How does a nanobody grip a helical surface where aromatic rings and greasy side chains lie beside glycines and acidic groups? The target, a YfcL family protein from Ferrimonas, poses this problem: a binder must cover nonpolar surface without leaving buried polar groups unpartnered. All structures and outcomes here come from computation, and none has been measured.

Target sequence: MLEQIEQQANQWMTEMVEQGSDDQVFASGYLQGHLALSLSTLEESGGELLSCLAQDMLVRLDEASSELAPEDLALVHNAWQQLLSRLQQH

Starting nanobody: QVQLQESGGGLVQPGGSLRLSCAASGFISGIIFMYWVRQAPEKGLEWVSTINSDGSRIYYKDSVKGRFTVSRDNAKNTLYLQMNSLKPEDAAQYYCAAYALEDGTVYLYRGQGTQVTVSS

Folding the sequences together gives this model.
Amino acid sequence: MLEQIEQQANQWMTEMVEQGSDDQVFASGYLQGHLALSLSTLEESGGELLSCLAQDMLVRLDEASSELAPEDLALVHNAWQQLLSRLQQH
Amino acid sequence: QVQLQESGGGLVQPGGSLRLSCAASGFISGIIFMYWVRQAPEKGLEWVSTINSDGSRIYYKDSVKGRFTVSRDNAKNTLYLQMNSLKPEDAAQYYCAAYALEDGTVYLYRGQGTQVTVSS
């Protein structure tokens, strides 16, 4: 489960970097950095990993609302929806 | 294929300053995104700051905003973290991290870390 999530996230980020604009590169990198930290923490907690990841990412993105400019926050939210949808299909 | 080496940590008094460096080597042409994270003994890894490749997007965790400044010298492939007004809660092992595209795959690299100690 953890390995599959990491593999899918890395592949998704690769696609964003190869095909995307500077905005998509930024949003995917920012999101992926926080995802990696979240997965590192959740590995110790147990439970349903994807569900716990989704809840933790909501908290992290809420914190981002005060840290990022509005346009970049919107890009990150959109990136998370794309990645989460991809992770839920596998 | 990318190596990251942090330096510049040390012991400082509260209110003091340190400048951390993260030198990148190896297949550095593939680096697309860099950031600083830290780990204190009683906490997990904590995001500190993010910078994109051309420096046009720089963001900080609220608790360090106004005290820390990240910068990037692409000619030297070096990421910097200037830390001012240091507090005991800033004491941690600091790591730089990078995503790099190599042979059609994105990889995450992290350095060995450098220790920042804040004590009177």

Each candidate is built from and compared with the reference, the best design so far. Swaps are always in the binder, and the target's residues are marked as such.

What does F33→N + Y99→S + V106→Y do to the starting design? The candidate outperforms it in silico and becomes the reference. In CDR3, S99 gives up packing against target M13 but hydrogen-bonds to target Q32, as does the backbone of Y106. In CDR1, N33 loses target F26 and Y30, while Y35 gains a bond to the backbone of target G29. The new polar contacts may outweigh the lost packing.

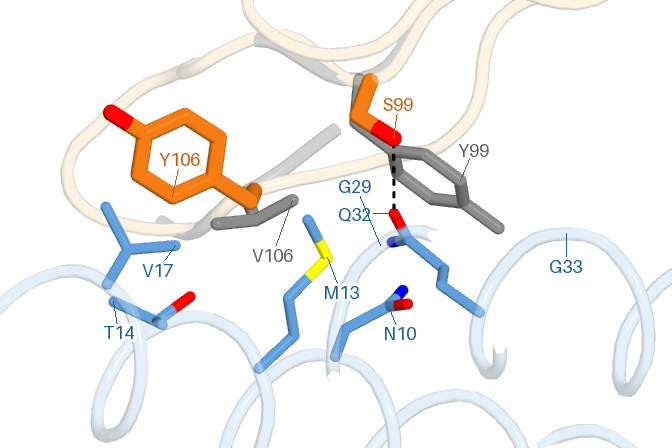
V106→Y and Y99→S near target M13, T14 and Q32, with old side chains gray, new ones orange and target residues blue. Dashes in these pictures mark polar contacts in a single prediction; the discussion ignores those that don't recur across predictions.

How does N33→L + S99→Q fare? It outperforms the reference in silico, and both swaps are kept. Leucine restores nonpolar contact with target F26 and Y30. Glutamine reaches farther than serine, bonding to the backbone of target G29 as well as to target Q32. Either swap could account for the gain.

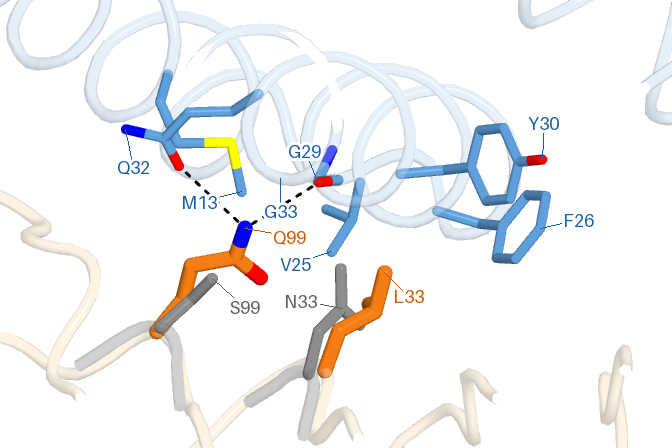
N33→L and S99→Q beside target F26, G29, Y30 and Q32.

What comes of L33→M + T50→M + Y106→M? In silico it underperforms by a wide margin, so the reference stands. M50 in CDR2 now rests against target Y30, but M33 loses that ring, and Q99 lets go of target G29. M106 keeps the backbone bond to target T14, so the damage may lie around the central helix.

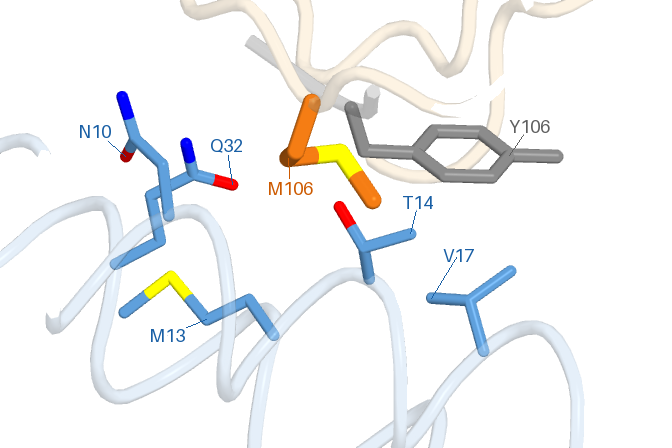
Y106→M near target M13, T14 and V17.

And I32→N + Q99→N + T105→W? This candidate greatly underperforms in silico and is dropped. N99, one carbon shorter than glutamine, still bonds to target Q32 but no longer reaches target G29. Polar N32 loses the nonpolar contact with target V17, and the added packing of W105 against target Q11 apparently cannot compensate.

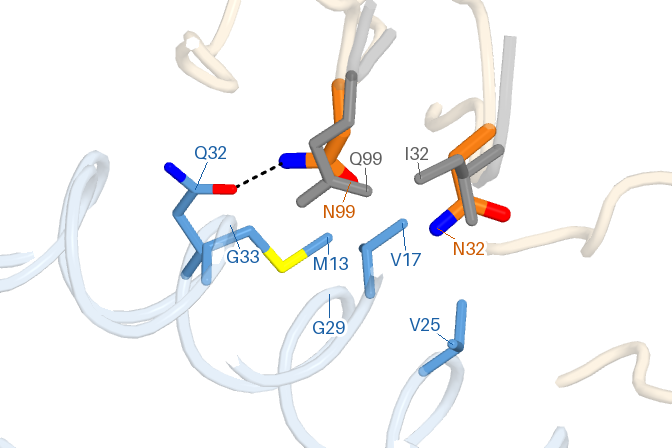
Q99→N and I32→N with target V17, G29 and Q32.

Where does Y35→Q + R57→Y + Y59→M land? It underperforms heavily in silico, and no reliable binding arrangement emerges. The swaps remove the side chains that bond to the backbones of target G29 and A69, along with the arginine that pairs with target D23 and D72. Their individual costs cannot be separated.

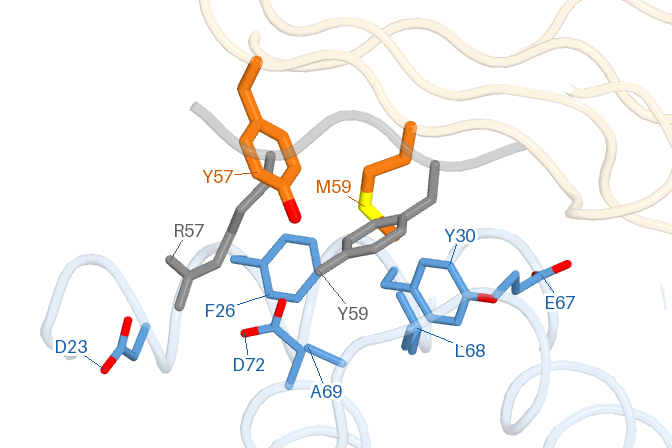
Y59→M and R57→Y near target D23, F26 and D72.

Does L101→Y + T105→Y + Y106→V make a difference? It roughly matches the reference in silico and is not adopted. Y101 adds packing against target V17 and a hydrogen bond to target E18, Y105 stays against target N10, and V106 picks up target M13. The contacts do not explain why these additions bring no gain.

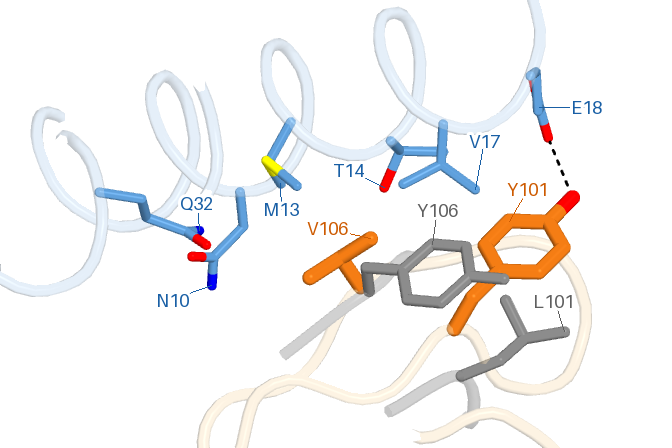
Y106→V and L101→Y beside target M13, V17 and E18.

What about G30→S + T105→D + Y106→V? This combination outperforms the reference in silico and replaces it. Valine adds nonpolar contact with target M13 while keeping the backbone bond to target T14. S30 makes no lasting contact, and D105 leaves target N10 and only grazes target T14. The previous candidate had the same valine without benefit, so the source of the gain is unclear.

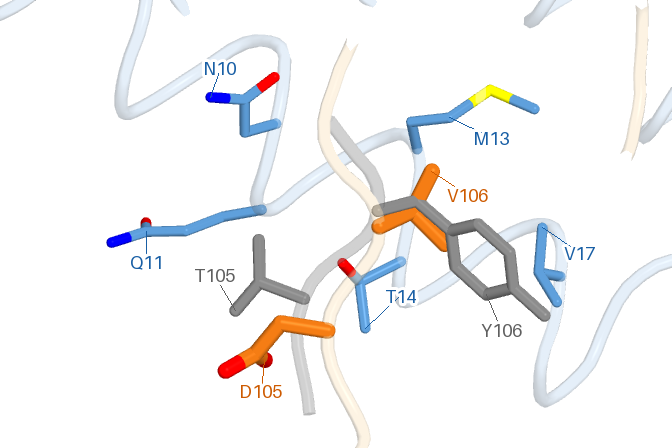
Y106→V and T105→D near target N10, M13 and T14.

How does T50→F + Y59→F + Q99→H compare? It underperforms severely in silico and cannot be placed on the target with confidence. F59 lacks the hydroxyl that tyrosine offers near target A69 and D72, and histidine may not reproduce glutamine's hydrogen bonds. F50 could also crowd target Y30, where a small threonine sat.

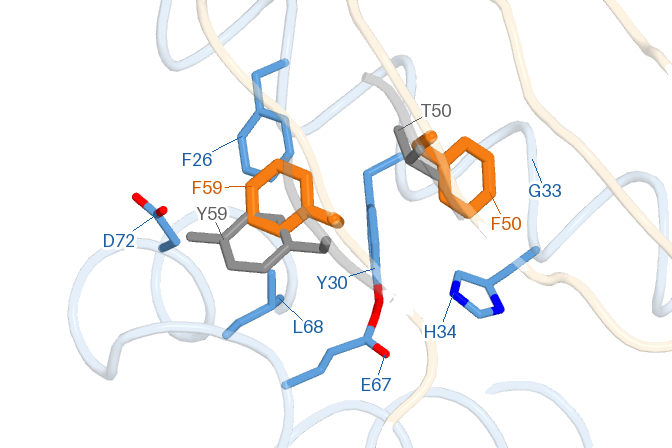
Y59→F and T50→F with target Y30, E67 and D72.

What follows from Q99→Y + V106→I + L108→D? The candidate strongly underperforms in silico and is set aside. Y99 bonds to target S28 in place of target G29 and Q32, and Y35 loses its own bond to target G29, suggesting that the ring disturbs its neighbours. I106 shifts the backbone bond from target T14 to target N10, while D108 brings a charge to the interface's edge.

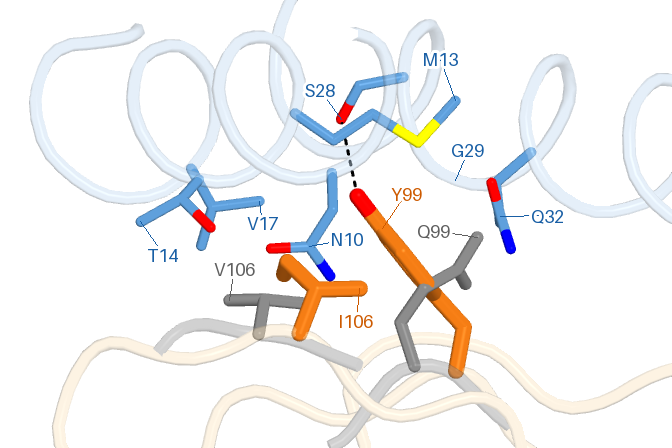
Q99→Y and V106→I near target T14, S28, G29 and Q32.

Does a change of isomer, L33→I + L108→I, matter? Yes, the candidate underperforms sharply in silico. I33 loses target Y30, and two hydrogen bonds disappear, from Y35 to target G29 and from Q99 to target Q32. Position 108 only brushes the target either way, so branching nearer the backbone at position 33 is the likelier cause.

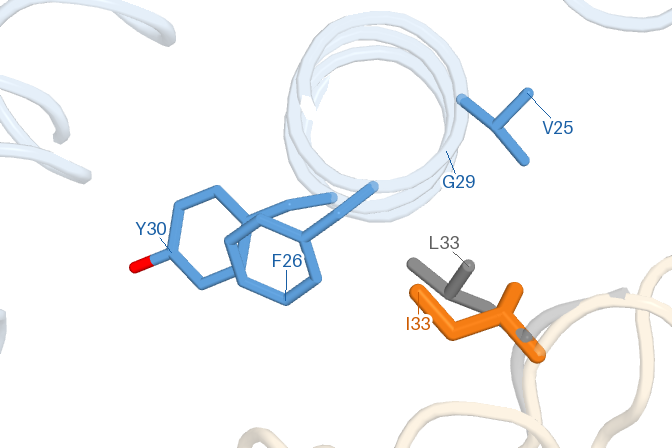
L33→I beside target F26, G29 and Y30.

What happens with R57→A + Y107→N + L108→T? In silico, it greatly underperforms the reference. Alanine cannot form the salt bridges to target D23 and D72, and the binder shifts, with A57 against target D22 and L33 displaced onto target V25. Positions 107 and 108 had little contact to lose, which points toward the missing arginine.

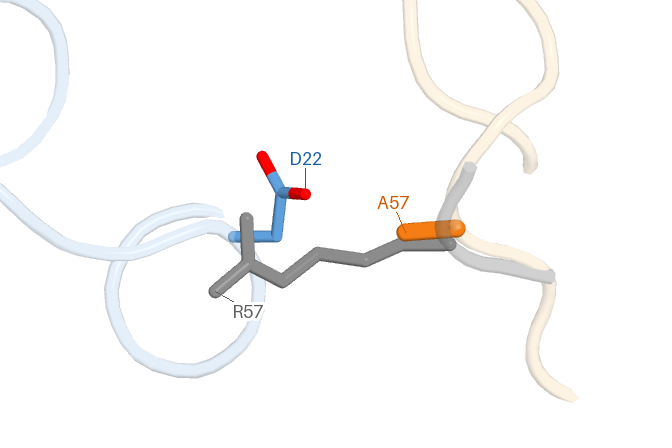
R57→A near target D22, with the two binders superimposed.

How does R57→M + V106→I + L108→G turn out? It underperforms by far in silico, yielding no dependable complex. Methionine has much of arginine's length but no charge to offer target D23 and D72. Glycine might also loosen CDR3, though there are no new contacts to judge by.

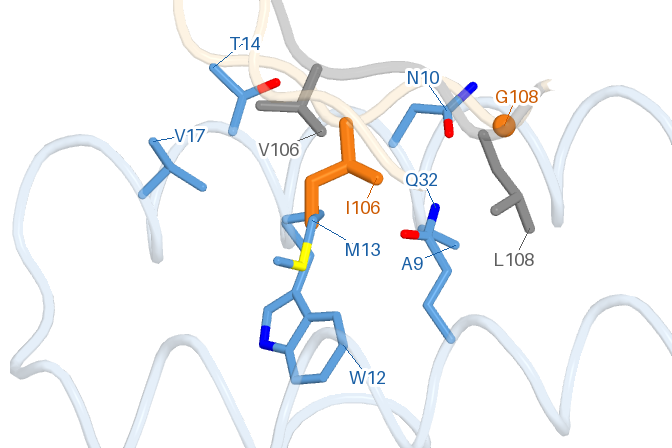
V106→I and L108→G superimposed on the reference, near target M13, T14 and V17.

And T50→W + R57→Y + D105→N? This set also underperforms heavily in silico, with its placement unresolved. Tyrosine cannot replace the arginine's salt bridges, and tryptophan may be too bulky beside target Y30. D105 had only a glancing contact with target T14.

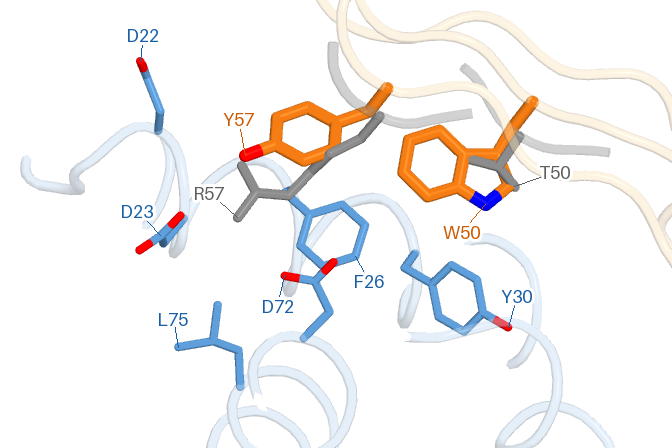
R57→Y and T50→W with target D23, Y30 and D72.

What is the effect of S30→H + I31→P + Q99→Y? The candidate underperforms in silico by a large margin. Y99 again trades the bonds to target G29 and Q32 for one to target S28, which suggests a poor exchange. Positions 30 and 31 make no stable contact before or after, although proline could reshape CDR1.

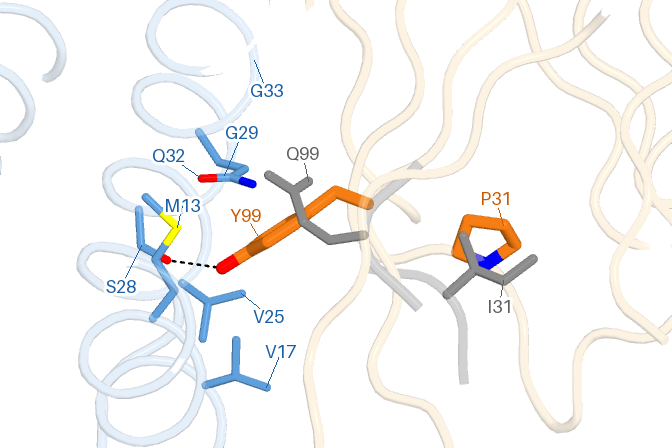
Q99→Y and I31→P near target S28, G29 and Q32.

Where does L33→I + Y35→F + Y59→F stand? It severely underperforms in silico, and no trustworthy binding geometry is found. Both phenylalanines keep a ring but lose the hydroxyl available to target G29 or to target A69 and D72. I33 appeared in an earlier poor performer, so the hydroxyls may not bear all the blame.

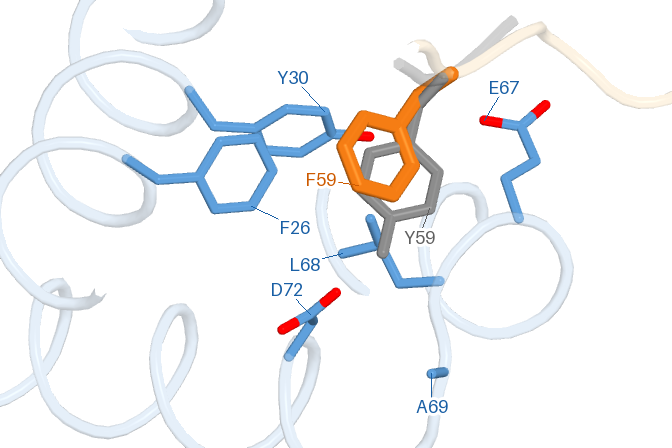
Y59→F beside target F26, A69 and D72.

What does I32→V + R57→S + Y107→N bring? It too underperforms greatly in silico. V32 still touches target V17, but S57 bonds to target D22 in place of the old salt bridges, and the binder slides, pulling L33 off target F26, G29 and Y30. This echoes the alanine candidate, although both also carry Y107→N.

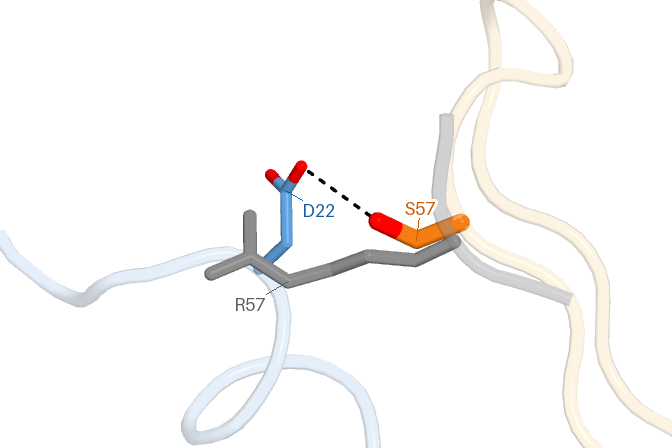
R57→S near target D22, with the two binders superimposed.

How does R57→H + Y59→H perform? In silico the pair underperforms drastically, with no convincing fit to the target. Histidine is shorter than either original residue and mostly uncharged at neutral pH, so it probably cannot sustain their network around target D23 and D72.

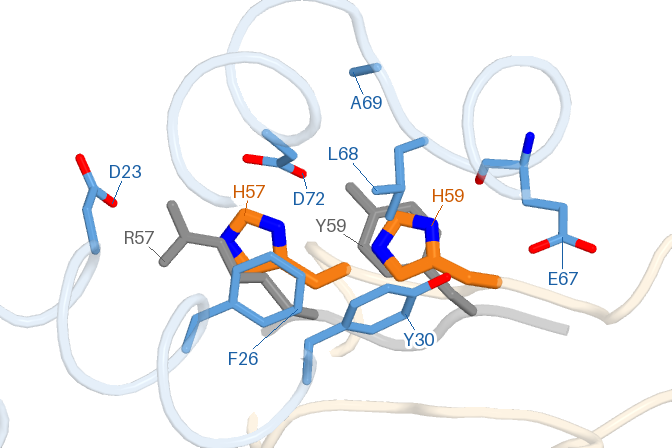
Y59→H and R57→H with target D23, F26, A69 and D72.

Which design is best overall? It is the reference established by G30→S + T105→D + Y106→V, and it far outperforms the start in silico. Its net changes are G30→S + F33→L + Y99→Q + T105→D, with position 106 back at valine.

Final sequence: QVQLQESGGGLVQPGGSLRLSCAASGFISSIILMYWVRQAPEKGLEWVSTINSDGSRIYYKDSVKGRFTVSRDNAKNTLYLQMNSLKPEDAAQYYCAAQALEDGDVYLYRGQGTQVTVSS

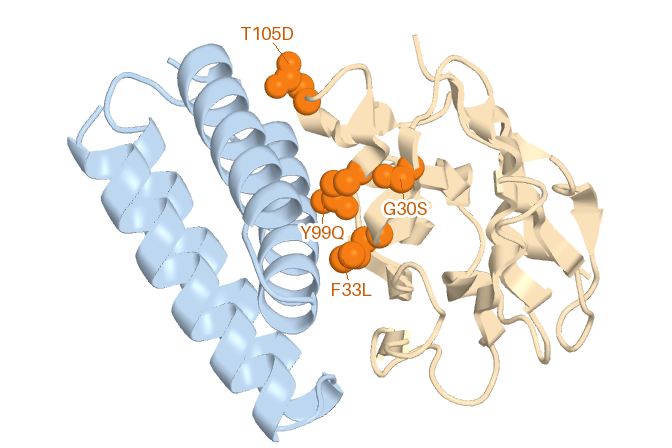
The final complex, with the target pale blue, the binder pale orange and side chains that differ from the start as orange spheres.

What does this target want from a binder? Swaps always came in groups, so each preference is an inference. The predictions favor arginine at binder position 57, pairing with target D23 and D72, and tyrosine at 59, packing against target F26 and bonding to target A69 and D72. At the central helix they favor leucine at 33 against target F26, G29 and Y30, with Y35 and Q99 reaching the backbone of target G29, which no side chain shields. Binder I32 and V106 cover the nonpolar patch at target M13 and V17. Framework V37, L45 and W47 add packing but were never varied.

The predictions disfavor removing the charge at 57, stripping the hydroxyls at 35 and 59, enlarging T50, placing isoleucine at 33, and replacing Q99 with a shorter or aromatic side chain. Extra contacts at the rim appear to count for less than keeping these central ones intact.